A tyrosine, with its broad ring and hydrogen-bonding hydroxyl, stood out on the helical face of Profilin-A from Physarum polycephalum, the target of this antibody Fv. All structures and binding outcomes here were computed, not measured.

Target: SWQAYVDDQLVGTGHVIGAAIIGHDGNVWASKNLSLKAGEGAKIVNGFKDSASVLSGGIFVDGQKYLTIKADDKSIYGKKGAGGVVLVKTGQSVLIGHYNETIQPGQATTVVEKLADYLRENGY

Starting design: VH: QVQLVQSGAEVKKPGASVKVSCKAFGYTFTDHSMHWVRQAPGQGLEWVGWISHNDGKTNYAQKFQGRVTMTRDTSISTAYMELSRLRSDDTAVYYCARAAPPYQRLDIWGQGTMVTVSS VL: DIQMTQSPSSVSASVGDRVTIACRASESILKFLNWYQQRPGKAPQLLIYAASYLESGVPSRFSGSGSGTDFTLTINSLQPEDFATYYCQQNLRKPLTFGGGTKLEIK

A model of the two together, with the target as the first chain:
């Protein structure tokens, strides 16, 4: 199930404190310690189509605004203080990881990017 | 009961080819990808490659690229592995193993097919 | 390719002992780590998937732990049928790769 990926391969690694997987329609398939507000899923998905907009305007996750420090058609990274978010698009989904000051940003990006690669390699 | 049944042992000379079959029982063949793994006598397990359940896409370990072909016949629920230009170090037991959710784990293995390459 | 290093390569133990087998990946594999048991002359059998989940029918004396690069299989209170060879295997990325195996022998 999609919840197993969130629980085991994202939050369970200890390198993100909250996570979600959403479809390209913006609907949440699974989440743990992260609750998207109405409309955030759709805006996240659209951000991969318009990286200039999210680079200038930031990205909203769980009601919080993050300063976009990287955005392209596959990955969007946002920062807020010592924490941040990692968003990575696959063929069918977007993976979202949230980290705080206790986690190195590189650890969070590695976990989310590696799971995304796995999903792409298996046709997701 | 879910089961994979492989073809019988083969003895081949160097330079020949071998084609091993793996027939699936007790599950919908097209719902599960198939992996092939070999084990030389007294040695560990070595992944040979994989064939996708949905489109027949394949991926092979680099050392077998150009010598191995994995195919399937969905009408008889059978996967095949053909290894060409055999040499003595291809002597091994060859296993098929299906991938299953969750996590595409190799939950069911065939009984193995011994392929002996001797001059 | 992701290399899997298993240790020890063999261990001698008695019935009732606790045995721990280590597996290290050359890069993070998250929790995409499987453990197999292989008895002489038989196909491998899946014991544990996703680092810590027991496959159906596997006795509870088997357990797995770890994340990232370092993983452990533990067998509590060894039974006669547990004397076999054990393999770890990553399935995060193709090619799938196995550890070199650990042969568990009766002392």
């Amino acid at each position: 199930s999609w919840q197993a990926y969130v629980d085991d391969q994202l939050v369970g690694t200890g390198h993100v404190i909250g996570a979600a997987i959403i479809g390209h329609d913006g609907n949440v398939w699974a989440s743990k310690n992260l609750s998207l507000k109405a409309g955030e899923g759709a805006k996240i998905v659209n951000g991969f189509k318009d990286s200039a907009s999210v680079l200038s305007g930031g990205i909203f996750v769980d009601g919080q605004k993050y300063l976009t420090i990287k955005a392209d058609d596959k990955s969007i990274y946002g920062k807020k203080g010592a924490g941040g978010v990692v968003l990575v698009k696959t063929g069918q989904s977007v993976l979202i990881g949230h980290y705080n000051e206790t986690i190195q940003p590189g650890q969070a990006t590695t976990v989310v990017e590696k799971l995304a690669d796995y999903l792409r390699e298996n046709g997701y | 009961q879910v089961q994979l049944v492989q073809s019988g042992a083969e003895v081949k000379k160097p330079g020949a080819s071998v084609k091993v079959s793996c027939k699936a029982f007790g599950y919908t063949f097209t719902d599960h990808s198939m992996h092939w793994v070999r084990q030389a006598p007294g040695q560990g397990l070595e992944w040979v490659g994989w064939i996708s359940h949905n489109d027949g896409k394949t991926n092979y370990a680099q050392k077998f690229q150009g010598r191995v072909t994995m195919t399937r016949d969905t009408s008889i629920s059978t996967a095949y592995m053909e290894l060409s230009r055999l040499r003595s170090d291809d002597t091994a037991v060859y296993y098929c193993a299906r991938a299953a959710p969750p996590y595409q784990r190799l939950d069911i293995w065939g009984q193995g097919t011994m392929v002996t390459v001797s001059s | 390719d992701i290399q899997m290093t298993q240790s020890p390569s063999s261990v001698s133990a008695s019935v009732g002992d606790r045995v721990t087998i280590a597996c290290r990946a050359s890069e993070s594999i998250l929790k995409f780590l499987n453990w197999y048991q292989q008895r002489p002359g038989k196909a491998p059998q899946l014991l544990i998937y996703a680092a810590s989940y027991l496959e159906s029918g596997v006795p509870s004396r088997f357990s797995g732990s770890g994340s990232g690069t370092d993983f452990t299989l533990t067998i509590n209170s060894l039974q006669p049928e547990d004397f076999a060879t054990y393999y770890c295997q990553q399935n995060l990325r193709k090619p799938l790769t196995f550890g070199g195996g650990t042969k568990l022998e009766i002392k």

Antibody residues are marked HC (heavy chain) or LC (light chain) and numbered sequentially along each chain. That tyrosine, target Tyr118, lay near Lys114, Leu115, Glu121 and Asn122, while another target helix supplied Ala4, Tyr5, Asp8 and Gln9.

The first design changed LC serine 28 to aspartate and LC lysine 94 to tyrosine. The serine had touched target Lys114, and the lysine had salt-bridged target Glu121. The pair impaired predicted binding and was dropped. LC Tyr94 hydrogen-bonded to target Asn122, probably a poor exchange for the salt bridge, though LC Asp28 also lost packing.

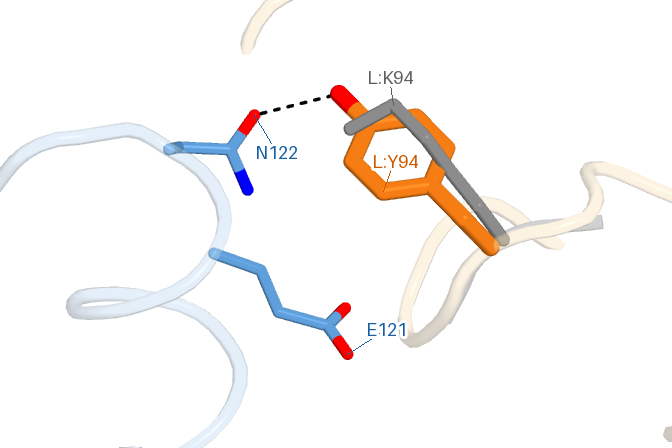
LC lysine 94 to tyrosine near target Glu121 and Asn122, with the old side chain gray, the new orange and the target's residues blue. In every panel, a dashed line is a polar contact in that particular model; some don't hold up in repeat predictions, and the text doesn't count them.

Next came LC leucine 30 to phenylalanine and LC phenylalanine 32 to tryptophan, in CDR-L1. Together the originals had covered target Gln9, Val111, Lys114, Leu115 and Tyr118. The modelled hold became far looser. LC Trp32 reached target Tyr5, but LC Phe30 made no lasting contact and the antibody shifted, suggesting too much combined bulk.

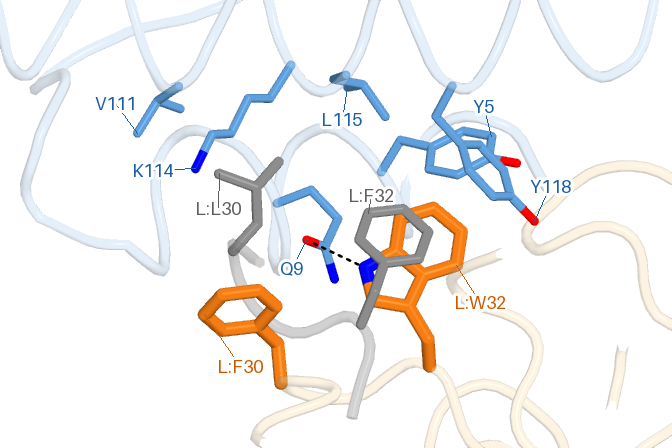
LC leucine 30 to phenylalanine and phenylalanine 32 to tryptophan, near target Gln9, Val111, Leu115 and Tyr118.

Another design changed LC tyrosine 53 to arginine and LC arginine 93 to aspartate. The tyrosine had hydrogen-bonded to target Asp8, and the arginine had sat near target Lys114. Predicted affinity sank below that of the start. LC Arg53 salt-bridged Asp8, but LC Asp93 approached target Glu121, perhaps trading one repulsion for another.

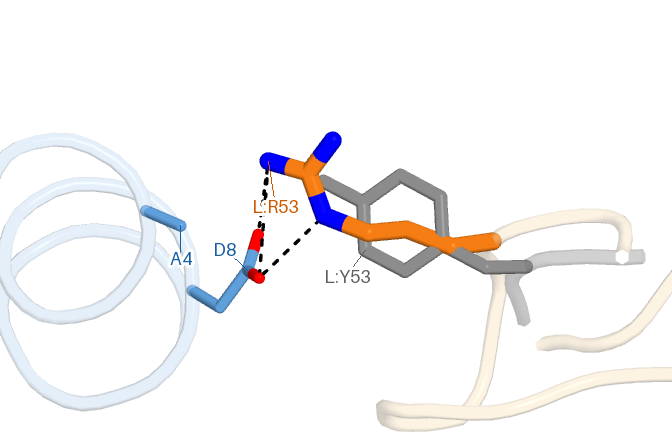
LC tyrosine 53 to arginine, near target Ala4 and Asp8.

LC phenylalanine 32 to leucine was tried alone, replacing a ring that lay against target Gln9, Leu115 and Tyr118. This design was predicted to bind more tightly and became the best so far. Leucine lost the Leu115 contact, while LC Arg93 no longer crowded target Lys114. Reduced repulsion may have helped, but the contacts gave no clear explanation.

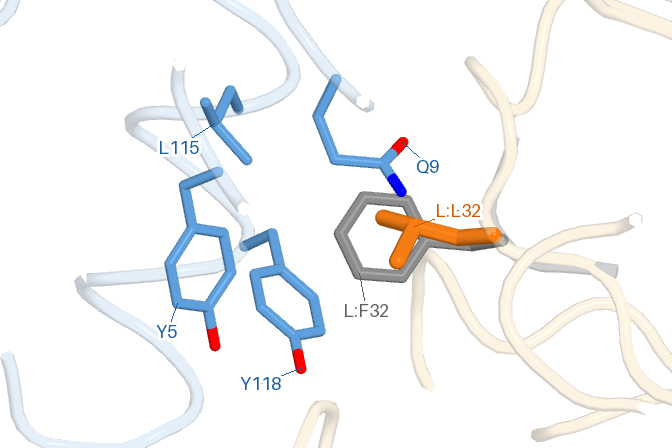
LC phenylalanine 32 to leucine, near target Gln9, Leu115 and Tyr118.

The reversal, LC leucine 32 to phenylalanine, came with LC lysine 94 to arginine. The leucine had touched target Gln9 and Tyr118, and the lysine target Glu121. The modelled interface was about as strong, so neither was kept. The ring regained target Leu115, and arginine preserved the salt bridge, as expected from its charge.

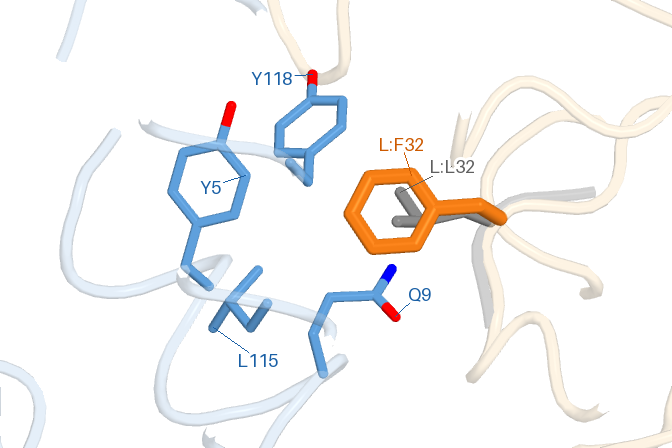
LC leucine 32 to phenylalanine, near target Gln9, Leu115 and Tyr118.

Then came HC tyrosine 103 to phenylalanine, in CDR-H3, and LC tyrosine 53 to lysine, in CDR-L2. Both tyrosines had hydrogen-bonded to target Asp8. Predicted binding improved slightly, and both mutations were carried forward. HC Phe103 nestled against target Ala4, Tyr5, Asp8 and Gln9, while LC Lys53 salt-bridged Asp8. The charge pair plausibly compensated for the lost hydrogen bonds.

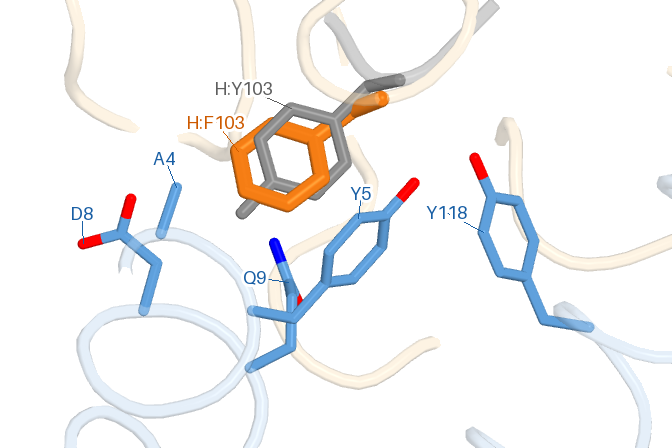
HC tyrosine 103 to phenylalanine, near target Ala4, Tyr5, Asp8 and Gln9.

HC phenylalanine 103 to threonine replaced that ring, alongside LC asparagine 91 to arginine, at a position that had only grazed target Tyr118. The predicted hold was far looser. Threonine made backbone hydrogen bonds to target Tyr5 and Tyr118, and arginine made little contact. Losing the ring's packing was a likely cause, although it was not isolated.

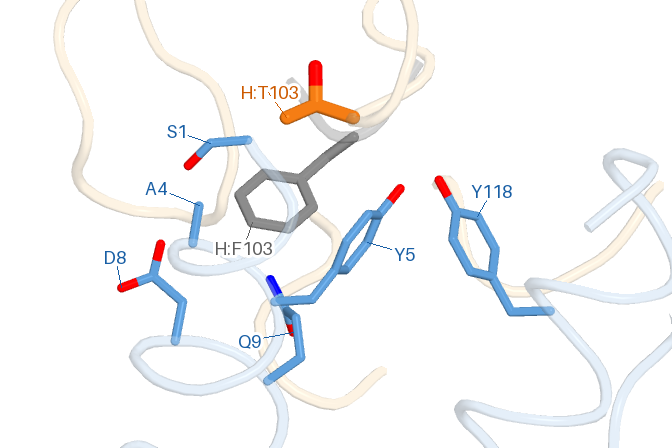
HC phenylalanine 103 to threonine, near target Tyr5, Asp8 and Tyr118.

The following design changed HC glutamine 104 to asparagine and LC glutamate 55 to glutamine. The former had brushed target Tyr118, Asn122 and Tyr124, while the latter had no regular partner. Predicted affinity stayed about level with the best design so far, which was retained. HC Asn104 hydrogen-bonded to Tyr118 and Asn122 without evident net benefit, and LC Gln55 remained unengaged.

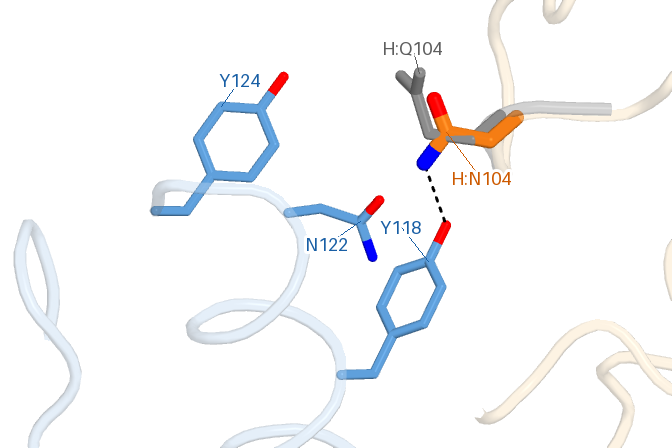
HC glutamine 104 to asparagine, near target Tyr118, Asn122 and Tyr124.

HC glutamine 104 to isoleucine altered the same lightly engaged position, while LC lysine 94 to threonine replaced the partner of target Glu121. This design was predicted to bind far more loosely. Isoleucine packed against target Tyr118, Asn122 and Tyr124, but threonine offered Glu121 no charge. The missing salt bridge, or a nonpolar group among polar ones, may have outweighed the added packing.

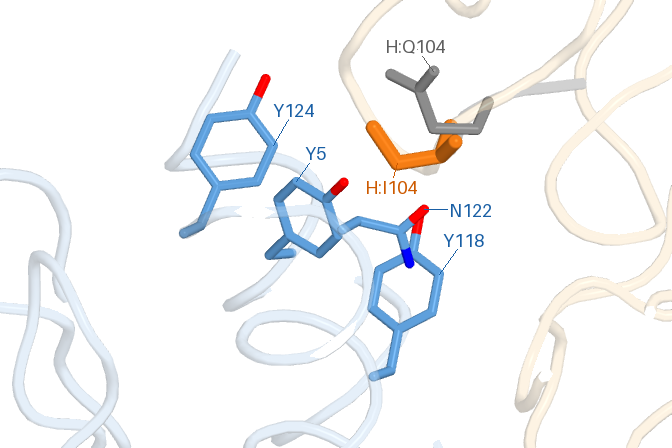
HC glutamine 104 to isoleucine, near target Tyr118, Asn122 and Tyr124.

HC glutamine 104 to asparagine was then paired with LC leucine 32 to phenylalanine. Both old residues had bordered target Tyr118. The modelled interface strengthened, making this the best design so far. Asparagine again hydrogen-bonded to target Tyr118 and Asn122, and phenylalanine recovered target Leu115. Neither mutation had brought a gain in its earlier pairing, so they may have cooperated around Tyr118, or their earlier companions may have masked a benefit.

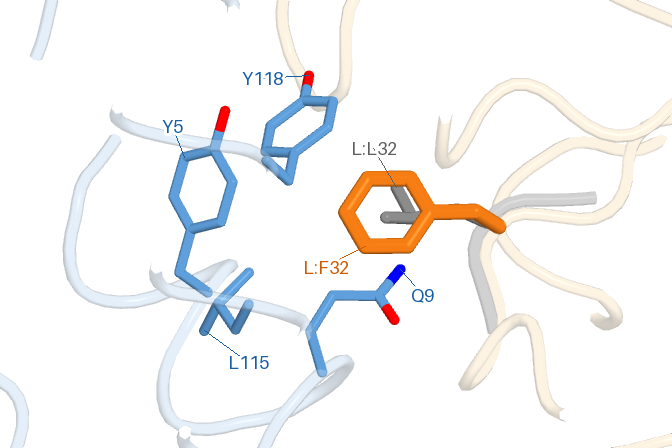
LC leucine 32 to phenylalanine, near target Tyr5, Gln9, Leu115 and Tyr118.

On that background came HC aspartate 31 to glutamate and HC phenylalanine 103 to tyrosine. The aspartate had lacked a stable contact, and the ring had rested on the target's Asp8 helix. Predicted binding suffered. HC Tyr103 hydrogen-bonded to target Ala4 and Asp8 but lost packing on Ala4, and LC Lys53 lost packing on Asp8. With HC Glu31 still unengaged, the added hydroxyl seemed the likelier cause.

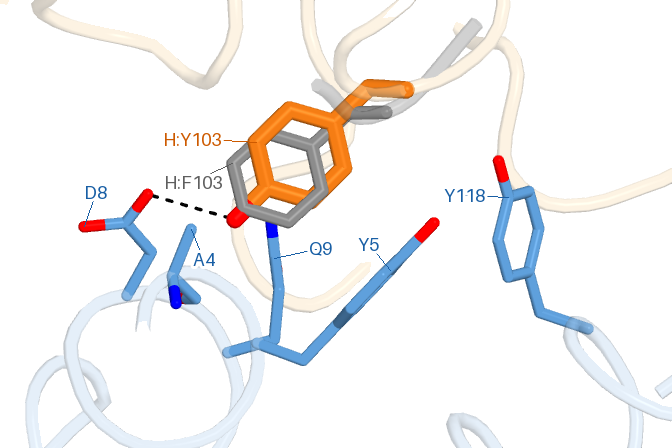
HC phenylalanine 103 to tyrosine, near target Ala4, Tyr5 and Asp8.

LC glutamate 27 to aspartate shortened the acid that had salt-bridged target Lys114. The predicted hold was essentially unchanged, and glutamate stayed. The bridge survived, suggesting that either length could reach the flexible lysine.

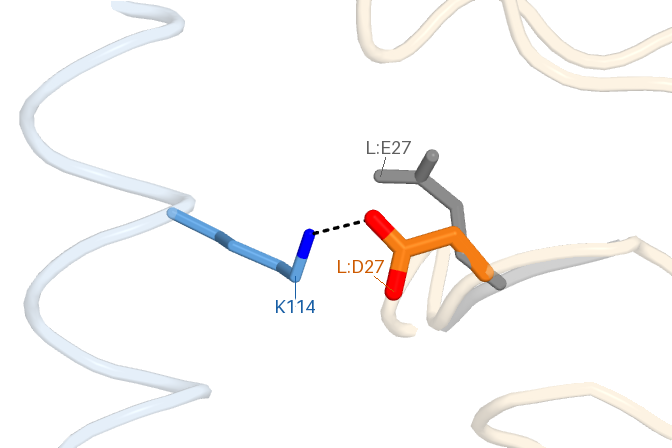
LC glutamate 27 to aspartate, near target Lys114.

HC asparagine 104 to proline was combined with LC lysine 53 to arginine. The asparagine had bonded to target Tyr118 and Asn122, and the lysine to target Asp8. Predicted affinity fell below the best design so far. Arginine kept the salt bridge, whereas proline merely leaned on Tyr118. The lost hydrogen bonds or a stiffened loop could have been responsible.

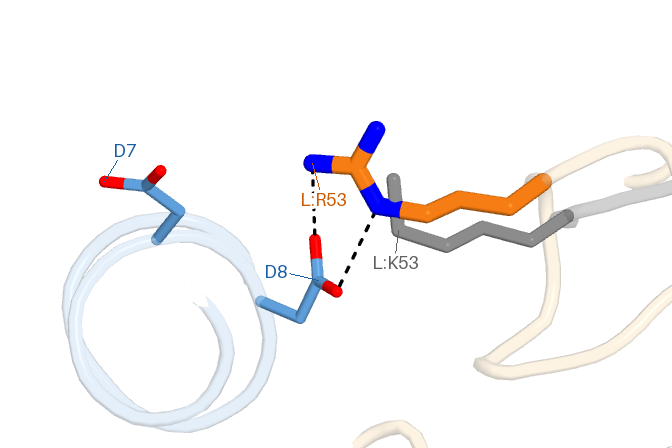
LC lysine 53 to arginine, near target Asp7 and Asp8.

LC glutamate 27 to tryptophan put a large ring in place of the acid facing target Lys114. The design was predicted to bind more loosely. Tryptophan lay against the lysine without a salt bridge. Together with the aspartate result, this suggested that charge mattered more than size here.

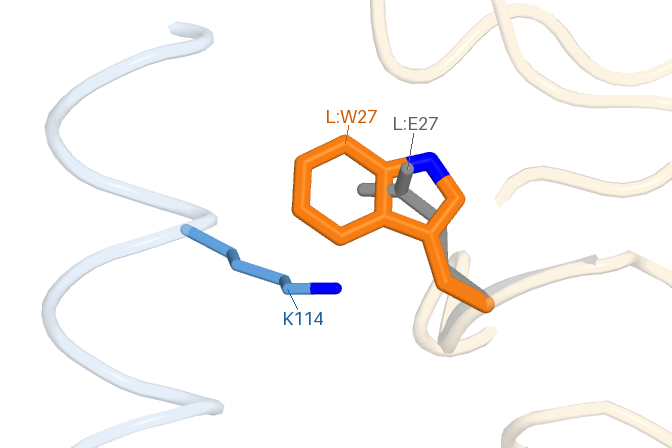
LC glutamate 27 to tryptophan, near target Lys114.

A further design changed LC lysine 31 to tyrosine and LC arginine 93 to histidine. The lysine's backbone had bonded to target Gln9, and the arginine had neighboured target Lys114. The modelled interface weakened. Tyrosine gained target Gly12 and Thr13, and histidine bonded to target Glu121, but HC Phe103, LC Ser28 and LC Leu30 each lost some packing. The new contacts may have come at the expense of better ones.

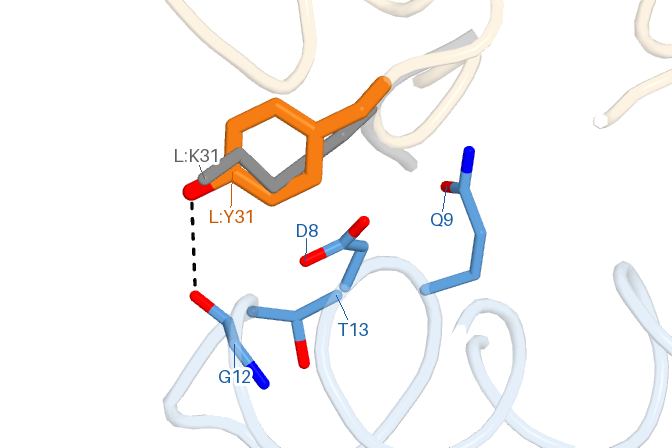
LC lysine 31 to tyrosine, near target Gln9, Gly12 and Thr13.

The best design overall carried HC tyrosine 103 to phenylalanine, HC glutamine 104 to asparagine and LC tyrosine 53 to lysine, with LC Phe32 restored. It was predicted to bind far better than the start, with a confidently modelled interface.

Final design: VH: QVQLVQSGAEVKKPGASVKVSCKAFGYTFTDHSMHWVRQAPGQGLEWVGWISHNDGKTNYAQKFQGRVTMTRDTSISTAYMELSRLRSDDTAVYYCARAAPPFNRLDIWGQGTMVTVSS VL: DIQMTQSPSSVSASVGDRVTIACRASESILKFLNWYQQRPGKAPQLLIYAASKLESGVPSRFSGSGSGTDFTLTINSLQPEDFATYYCQQNLRKPLTFGGGTKLEIK

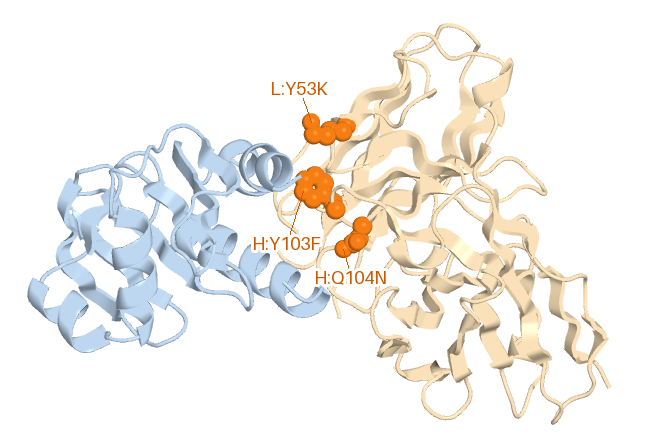
The final complex, with the target pale blue, the antibody pale orange and side chains differing from the start as orange spheres.

For this target, the predictions favored a nonpolar core: HC Phe103 against the target helix bearing Tyr5 and Asp8, and LC Leu30 and Phe32 around target Leu115. Leucine also served at LC 32, but the best combination paired phenylalanine with a short amide, HC Asn104, bonding to target Tyr118 and Asn122. Around the core, they favored complementary charges: lysine at LC 53 for target Asp8, an acid at LC 27 for target Lys114, and a base at LC 94 for target Glu121. Mostly on the evidence of paired mutations, they disfavored enlarging LC 30 and 32 together, removing the HC 103 ring, placing isoleucine or proline at HC 104, and giving up salt bridges for extra packing.